A nanobody against a bacterial HPt domain-containing protein

A glutamate stood out from one helix of the target, a bacterial HPt domain-containing protein, placing a negative charge among proline, leucine and isoleucine side chains. More glutamates and an exposed strand lay nearby. Variants of a nanobody directed at this surface were ranked in steps, each made from the running best and compared with it. All structures and binding outcomes were computed, and none was measured.

Target sequence: MSLEKIIVNIDPDLEELIPGFLENRIKDIEILKNAAGQGDLAALKSVGHSLKGVGGGYGFAKITELGAGIEASAIINDMERINQLISDLTDYLQSIEVKYQ

Starting binder sequence: QVQLQESGGGLVQAGGSLRLSCTTSGFTDILAVVSWFRQAPGEEREFVGAINVRSGRTYYADSVKGRFTISRDNAKNTFYLQMNSLKTEDTAVYYCAASSVRYSRLDGPKHYPYWGQGTQVTVSS

This is the structural model for those sequences.
């Protein structure tokens, strides 16, 4: 178990956009948890696909990776993997610290 | 969505003490930082202090170090600002704010998407 801080360095020109971007990812986690609890594979696929598409643009490659995993796992109905990946996304967002360089 | 509500403000004599509360509700499991800010009329919001929710580590503006203490009651999802040795310059509307993500600069209001409505603290001489 690690409590390590993950530093994410962001272009200062993007500072006004990052809080909103990350808050939307927090809302995505709430949606994912609800969808997983309901077994809603369509919602899991959709949010996973969206996460896959948004993560790379601001330097959050881990979000892209986790989104892709969620989408792929929903396609094959691997709910255990989906729940683990949602937890990993939650842990990631709780582990980062955003710095503007 | 996360909601914050401050309480505990009021009128207090200089040298006195007051404890503010910030009650959190909604999707609160993801909160990373809770901060207190204050704003006197005609001034910008000023950082007072913050607590890292997971570690419990606290941070304070120089103007309040040694006088103010931030703490948490995990059972009530409530954060406290204990204010001791109050001065007239502490008069302000006090806000709690929260973020689900940590930023290296804790004193920037734009890094906090969640805000309470504020509670007035008035310190009379």
């Amino acid at each position: 178990m690690s409590l390590e801080k993950i530093i994410v360095n962001i272009d200062p020109d993007l500072e006004e956009l990052i809080p909103g971007f990350l808050e939307n990812r927090i809302k995505d986690i709430e949606i994912l948890k609800n969808a997983a609890g309901q077994g809603d594979l369509a919602a899991l696929k959709s949010v996973g696909h969206s996460l896959k598409g948004v993560g790379g643009g601001y330097g959050f490659a881990k979000i892209t990776e986790l989104g892709a995993g969620i989408e792929a796992s929903a396609i094959i109905n691997d709910m255990e993997r989906i729940n683990q990946l949602i937890s990993d996304l939650t842990d990631y967002l709780q582990s980062i610290e955003v710095k503007y360089q | 969505q996360v909601q914050l509500q401050e309480s505990g403000g009021g009128l207090v004599q200089a040298g006195g003490s007051l404890r503010l509360s910030c009650t959190t509700s909604g999707f609160t499991d993801i909160l990373a930082v809770v901060s207190w800010f204050r704003q006197a009329p005609g001034e910008e919001r000023e950082f007072v202090g913050a607590i890292n929710v997971r570690s419990g580590r606290t941070y304070y503006a120089d103007s309040v170090k040694g006088r103010f203490t931030i703490s948490r009651d995990n059972a009530k999802n409530t954060f406290y600002l204990q204010m001791n040795s109050l001065k007239t310059e502490d008069t302000a509307v006090y806000y709690c704010a929260a973020s689900s993500v940590r930023y290296s600069r804790l004193d920037g209001p734009k890094h906090y998407p969640y805000w309470g409505q504020g509670t007035q603290v008035t310190v009379s001489s």

Residues were numbered sequentially along each chain, without an antibody scheme. The starting binder met the target mainly through two loops, CDR1 and CDR3.

Step 1 combined Phe27Ser in CDR1 with Val101Tyr in CDR3. The binder's Phe27 had rested against target Ile26, Ile29 and Glu30, and its Val101 against target Leu22 and Ile96. Following these mutations, the target was predicted to be bound worse than by the starting design, which remained the running best. Ser27 made no lasting contact, while Tyr101 touched more of the target and hydrogen-bonded to the backbone of its Leu22. Binder Gln1, Asp29 and Ser100 also lost contacts. Either the missing ring at 27 or the added bulk at 101 could have been responsible.

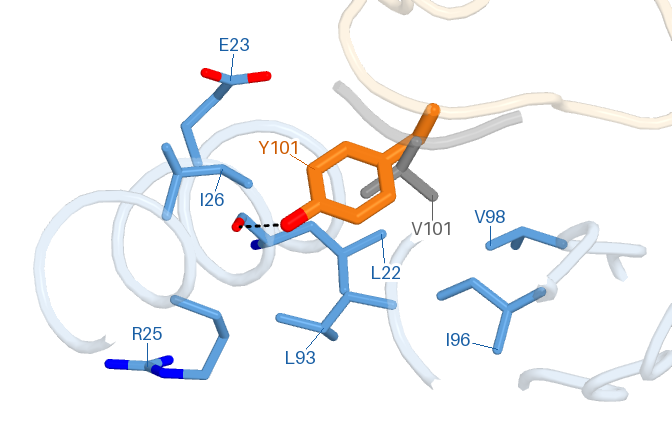
Val101Tyr, with the old side chain in gray, the new one in orange, and target residues including Leu22, Leu93 and Ile96 in blue. Dashes in these pictures mark polar contacts in a single prediction; the discussion ignores those that don't recur across predictions.

Step 2 made Pro113Ala in CDR3, where the proline had lain against target Glu23, the glutamate amid the hydrophobic residues. The computed verdict was improved binding, and this variant became the running best. Alanine kept the same contact, and binder Ser100 gained backbone and side-chain hydrogen bonds to Glu23, although binder Asp29 lost its bond to target Gln94. Removing the rigid proline ring may have let the loop settle around the glutamate.

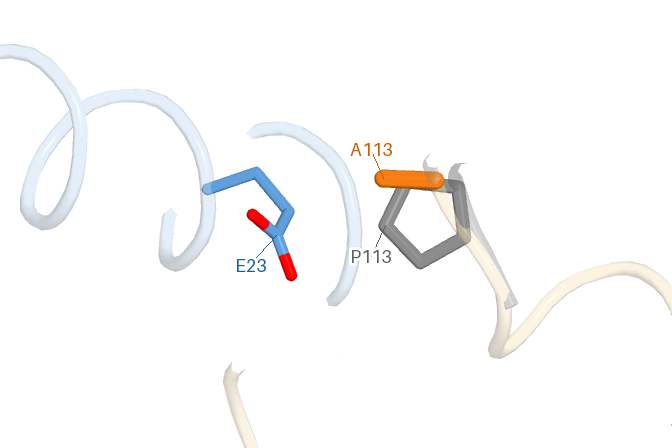
Pro113Ala beside target Glu23.

Step 3 made Tyr103Ile in CDR3. The tyrosine had nestled among target Pro19, Val98 and Tyr100, spanning helix and strand. The mutation was likely a large setback for binding and was dropped. The binder could no longer be placed reliably on the target, so no new contacts could be read. A branched aliphatic side chain probably could not replace the broad, flat ring.

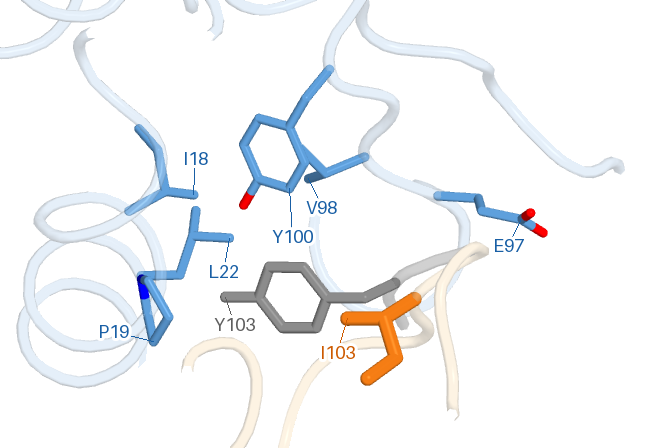
Tyr103Ile with target Pro19, Val98 and Tyr100.

Step 4 paired Ser99Lys with Tyr114Leu, both in CDR3. Binder Ser99 had only grazed target Glu23, whereas Tyr114 had leaned on that glutamate and hydrogen-bonded to it. The predicted effect on binding was strongly unfavorable, and the running best stood. No dependable bound arrangement emerged. Leucine had no hydroxyl to offer, and lysine may have been too long for the space despite its complementary charge, but the two effects could not be separated.

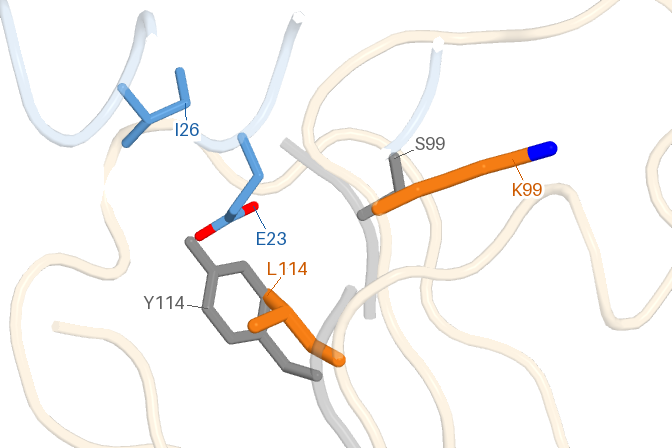
Ser99Lys and Tyr114Leu near target Glu23 and Ile26.

Step 5 made Tyr114Trp alone, replacing the same hydrogen-bonding partner of target Glu23. With this mutation present, modelled binding appeared greatly diminished, and tyrosine was retained. Tryptophan merely brushed target Ile26. Binder Ser100 lost its bonds to Glu23 and binder His111 left target Tyr100, while binder Asp29 and Arg54 picked up contacts with target Gln94. An aromatic ring was apparently not enough, and tyrosine's size and hydroxyl probably supported the whole network around the glutamate.

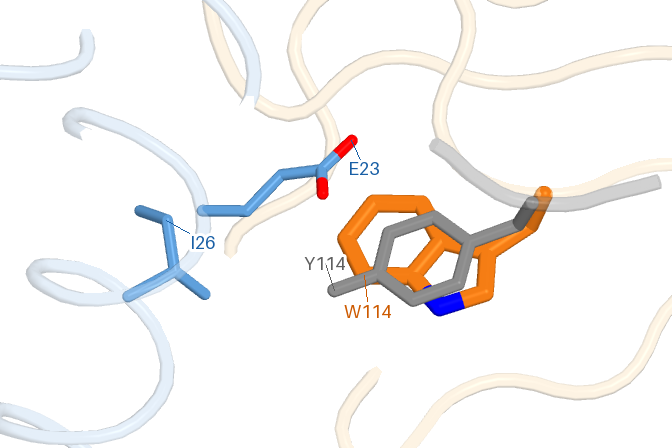
Tyr114Trp near target Glu23 and Ile26.

In step 6, Ala113Leu enlarged the binder side chain that sat against target Glu23. With the binder so modified, its predicted affinity fell, and alanine stayed. Leucine still touched Glu23 and also reached target Pro19, so the contacts alone did not explain the decline. Since alanine outranked both proline and leucine, the position seemed to suit a small residue that left the loop unconstrained.

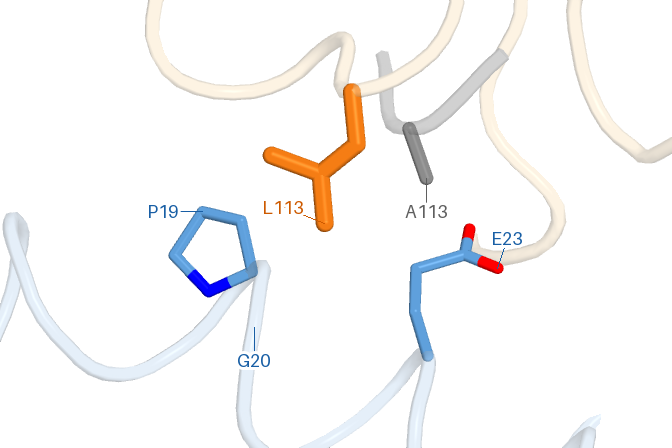
Ala113Leu with target Pro19, Gly20 and Glu23.

Step 7 brought together Ile30Met in CDR1 and Lys110Leu in CDR3. In the running best, Ile30 had touched target Ile26, and Lys110 had formed a salt bridge with target Glu16. After these mutations, the target was expected to be bound better, and both were carried forward. Methionine kept the Ile26 contact and extended to target Thr90 and Gln94, while leucine gave up the salt bridge and only skimmed target Glu16 and Pro19. The reach of the flexible methionine offered a plausible explanation, but neither mutation was tested alone.

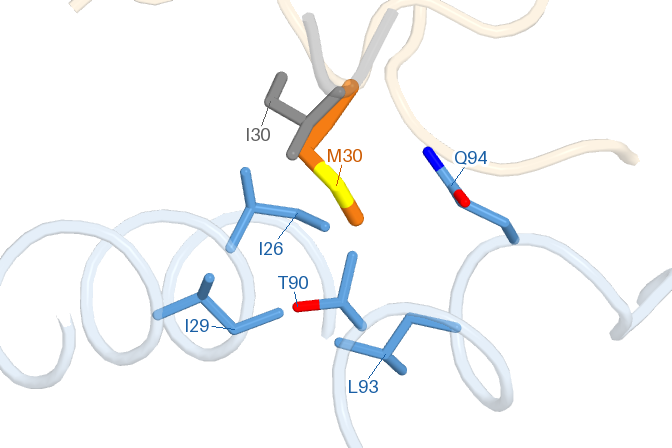
Ile30Met among target Ile26, Thr90 and Gln94.

Step 8 made Ser100His in CDR3. The serine had hydrogen-bonded to target Glu23 through both backbone and side chain and had touched target Ile26. The computed verdict was essentially unchanged binding, so the running best kept serine. Histidine preserved those interactions and added some packing against Glu23. Hydrogen bonding therefore seemed to matter more here than side-chain size.

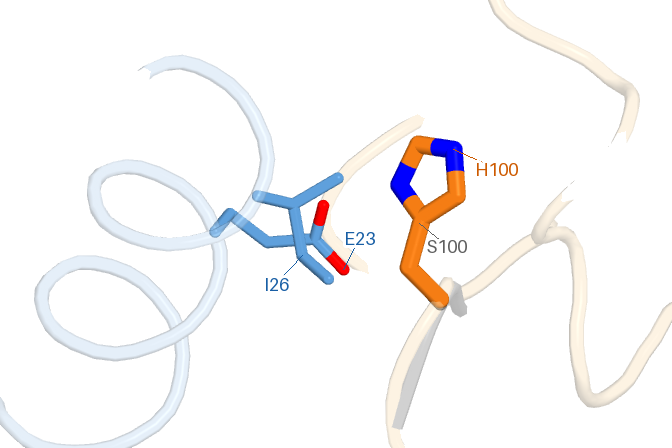
Ser100His beside target Glu23 and Ile26.

Step 9 combined Phe27Leu with Ser104Arg. Binder Phe27 had covered target Ile26 and Glu30, while Ser104 in CDR3 had lain along the target strand, touching Glu97 and Lys99 and bonding backbone to backbone with Val98. The pair was predicted to be a major setback and was not kept. Leucine held on to Glu30 alone. Arginine preserved the backbone bond but lost Glu97 and brought its positive charge close to target Lys99. Charge repulsion and poorer hydrophobic packing may both have contributed.

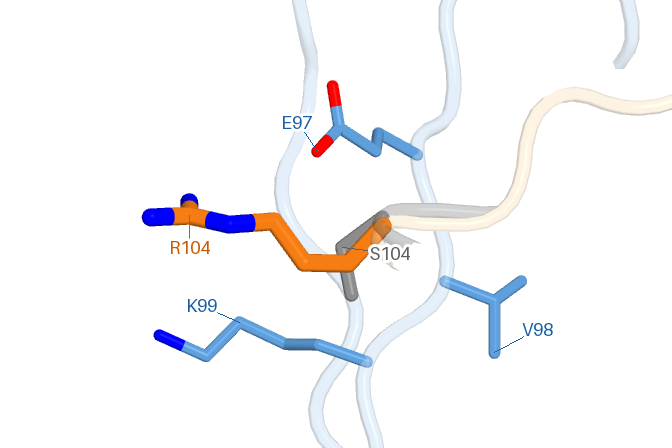
Ser104Arg alongside target Glu97, Val98 and Lys99.

Step 10 made Phe27Tyr, adding a hydroxyl to the binder ring that lay over target Ile26 and Glu30. The predicted effect on binding was about nil, and phenylalanine remained. Tyrosine made the same contacts, which suggested that the ring did the work and the hydroxyl added little.

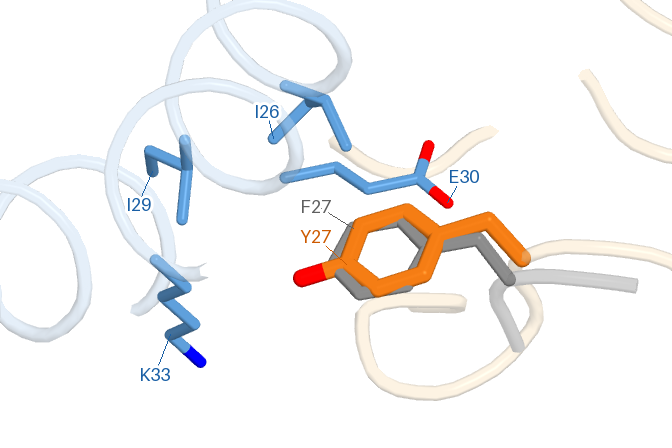
Phe27Tyr with target Ile26, Ile29, Glu30 and Lys33.

Step 11 made Gly108Arg at a CDR3 position that had had no persistent contact with the target. In its presence, modelled binding appeared enhanced, and the variant became the running best. Arginine formed a salt bridge with target Glu15. Binder Val101 also gained contact with target Ile26, and binder Leu110 settled against target Glu16. The long, positive side chain probably helped by reaching an acidic patch that glycine could not.

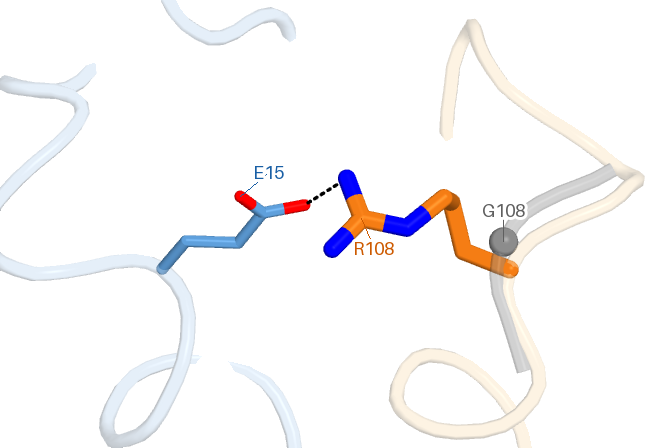
Gly108Arg beside target Glu15.

Step 12 paired Arg102Asn with Leu110Tyr in CDR3. Binder Arg102 had touched target Lys5 and Glu97 and hydrogen-bonded to the target backbone at Ser95 and Val98, while Leu110 had rested on target Glu15 and Glu16. With these changes, the binder's predicted affinity fell, and neither was adopted. Asparagine kept Glu97 and Val98 but lost Lys5 and Ser95. Tyrosine kept leucine's contacts and added a hydrogen bond to Glu15. The shorter reach at 102 was a plausible cause, though a cost from the tyrosine could not be excluded.

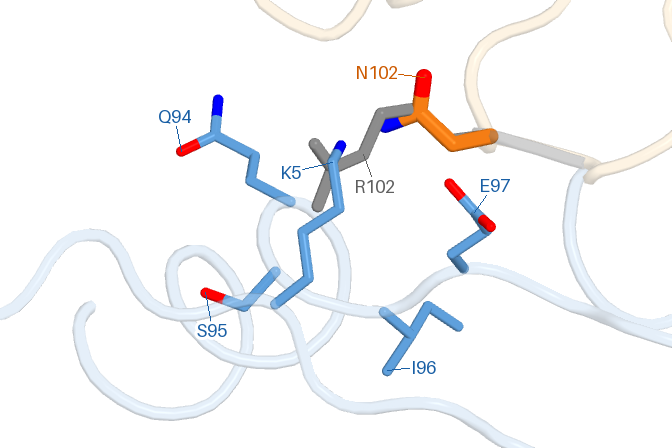
Arg102Asn with target Lys5, Ser95 and Glu97.

Step 13 made Tyr103Trp, enlarging the binder ring that sat among target Pro19, Val98 and Tyr100. Following this mutation, the target was predicted to be bound worse than by the running best, which was retained. Tryptophan kept those neighbors and added target Ile18, but binder Val101 lost touch with target Ile26. The larger ring may have nudged the adjoining part of the loop out of place.

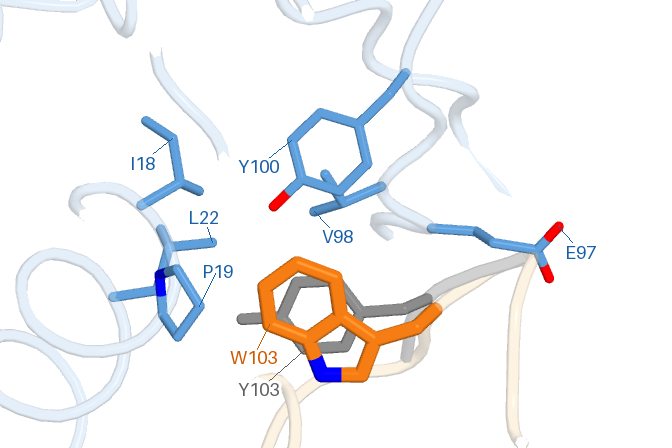
Tyr103Trp among target Ile18, Pro19, Val98 and Tyr100.

Step 14 combined Phe27Asn with Tyr103Trp. The binder's phenylalanine had contacted target Ile26 and Glu30, and its tyrosine target Pro19, Val98 and Tyr100. The computed verdict was reduced binding, and the pair was set aside. Asparagine hydrogen-bonded to Glu30 but left Ile26, and the changes around tryptophan repeated those of the previous step. Because Tyr103Trp had ranked worse by itself, the share due to Phe27Asn was unclear.

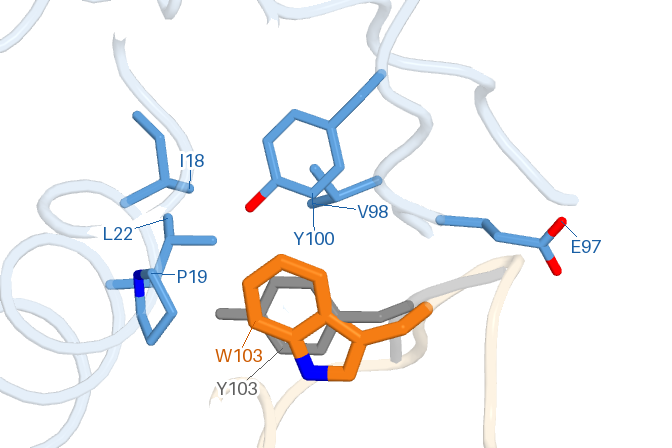
Tyr103Trp in the double mutant, with target Ile18, Pro19, Val98 and Tyr100.

Step 15 made Tyr103Val, putting a small branched residue where the binder's ring had met target Pro19, Val98 and Tyr100. It was a predicted setback, and tyrosine stayed. Valine found no stable contact, and binder Arg102 and Ser104 lost their backbone bonds to target Val98. Arg102 gained contacts with target Leu3 and Ile96, as did binder Met30 with target Ile29. The tyrosine thus seemed to hold the loop in register with the strand. The contacts did not explain why valine cost less than isoleucine had in an earlier background.

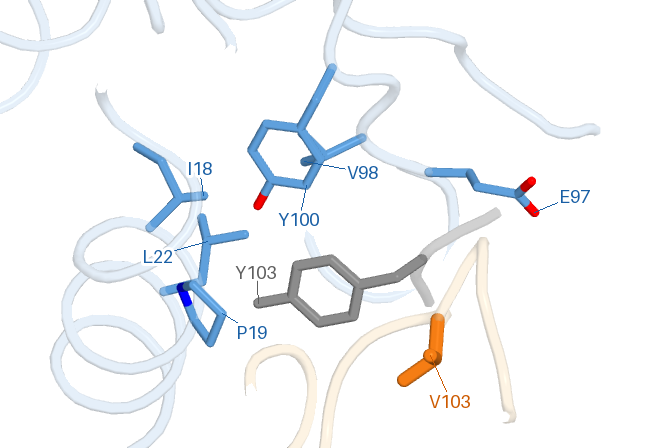
Tyr103Val with target Pro19, Val98 and Tyr100.

Step 16 joined Phe27Asn to Arg108Tyr. Binder Phe27 had lain against target Ile26 and Glu30, and Arg108 had paired with the charge of target Glu15. The predicted effect on binding was unfavorable, and the running best was unchanged. This time asparagine made no lasting contact, and tyrosine touched Glu15 without a salt bridge. Binder Val101 and Leu110 lost their contacts with target Ile26 and Glu15, respectively. Losing the ring at 27, the charge at 108, or both could have accounted for the result.

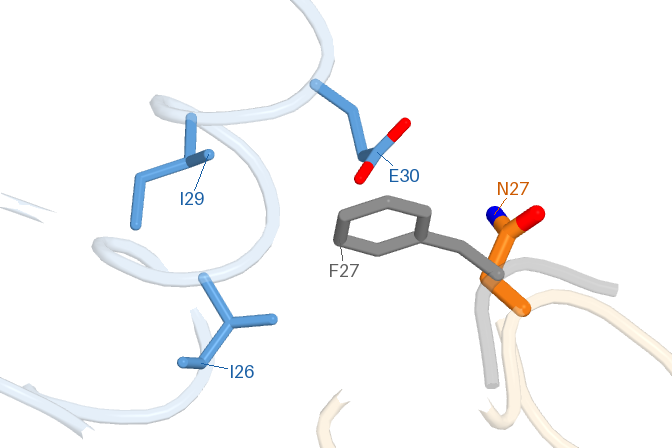
Phe27Asn near target Ile26, Ile29 and Glu30.

The best design overall was that of step 11, carrying Ile30Met, Gly108Arg, Lys110Leu and Pro113Ala. It was predicted to bind far better than the start, and its interface was modelled with confidence.

Final binder sequence: QVQLQESGGGLVQAGGSLRLSCTTSGFTDMLAVVSWFRQAPGEEREFVGAINVRSGRTYYADSVKGRFTISRDNAKNTFYLQMNSLKTEDTAVYYCAASSVRYSRLDRPLHYAYWGQGTQVTVSS

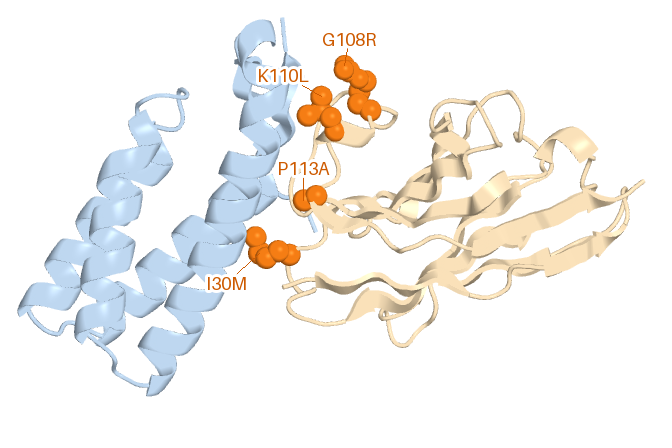
The whole final complex, with the target in pale blue, the binder in pale orange and the side chains that differed from the start as orange spheres.

Taken together, the predictions favored a binder whose CDR3 engaged both the helix around target Glu23 and the exposed strand. At the glutamate, they favored tyrosine at binder position 114, a hydrogen-bonding serine or histidine at 100 and a small alanine at 113. Between helix and strand, binder Tyr103 outranked every replacement tried. Beside it, the best design kept a compact hydrophobic Val101, with Arg102 and Ser104 pairing their backbones with target Val98. Toward the edges, the predictions favored a positive arginine at binder 108 facing target Glu15, phenylalanine or tyrosine at binder 27 over target Ile26, and binder Met30 and Leu110 as a pair.

They disfavored tryptophan at binder 103 or 114, branched aliphatic residues at 103, and proline or leucine at 113. Less certainly, because these came only in pairs, they argued against removing the ring at binder 27, enlarging 99 or 101, shortening 102, or placing a positive charge at 104 beside target Lys99. Touching more of the target was not enough, and the higher-ranked designs preserved the hydrogen bonds to its Glu23 and the backbone pairing with its strand.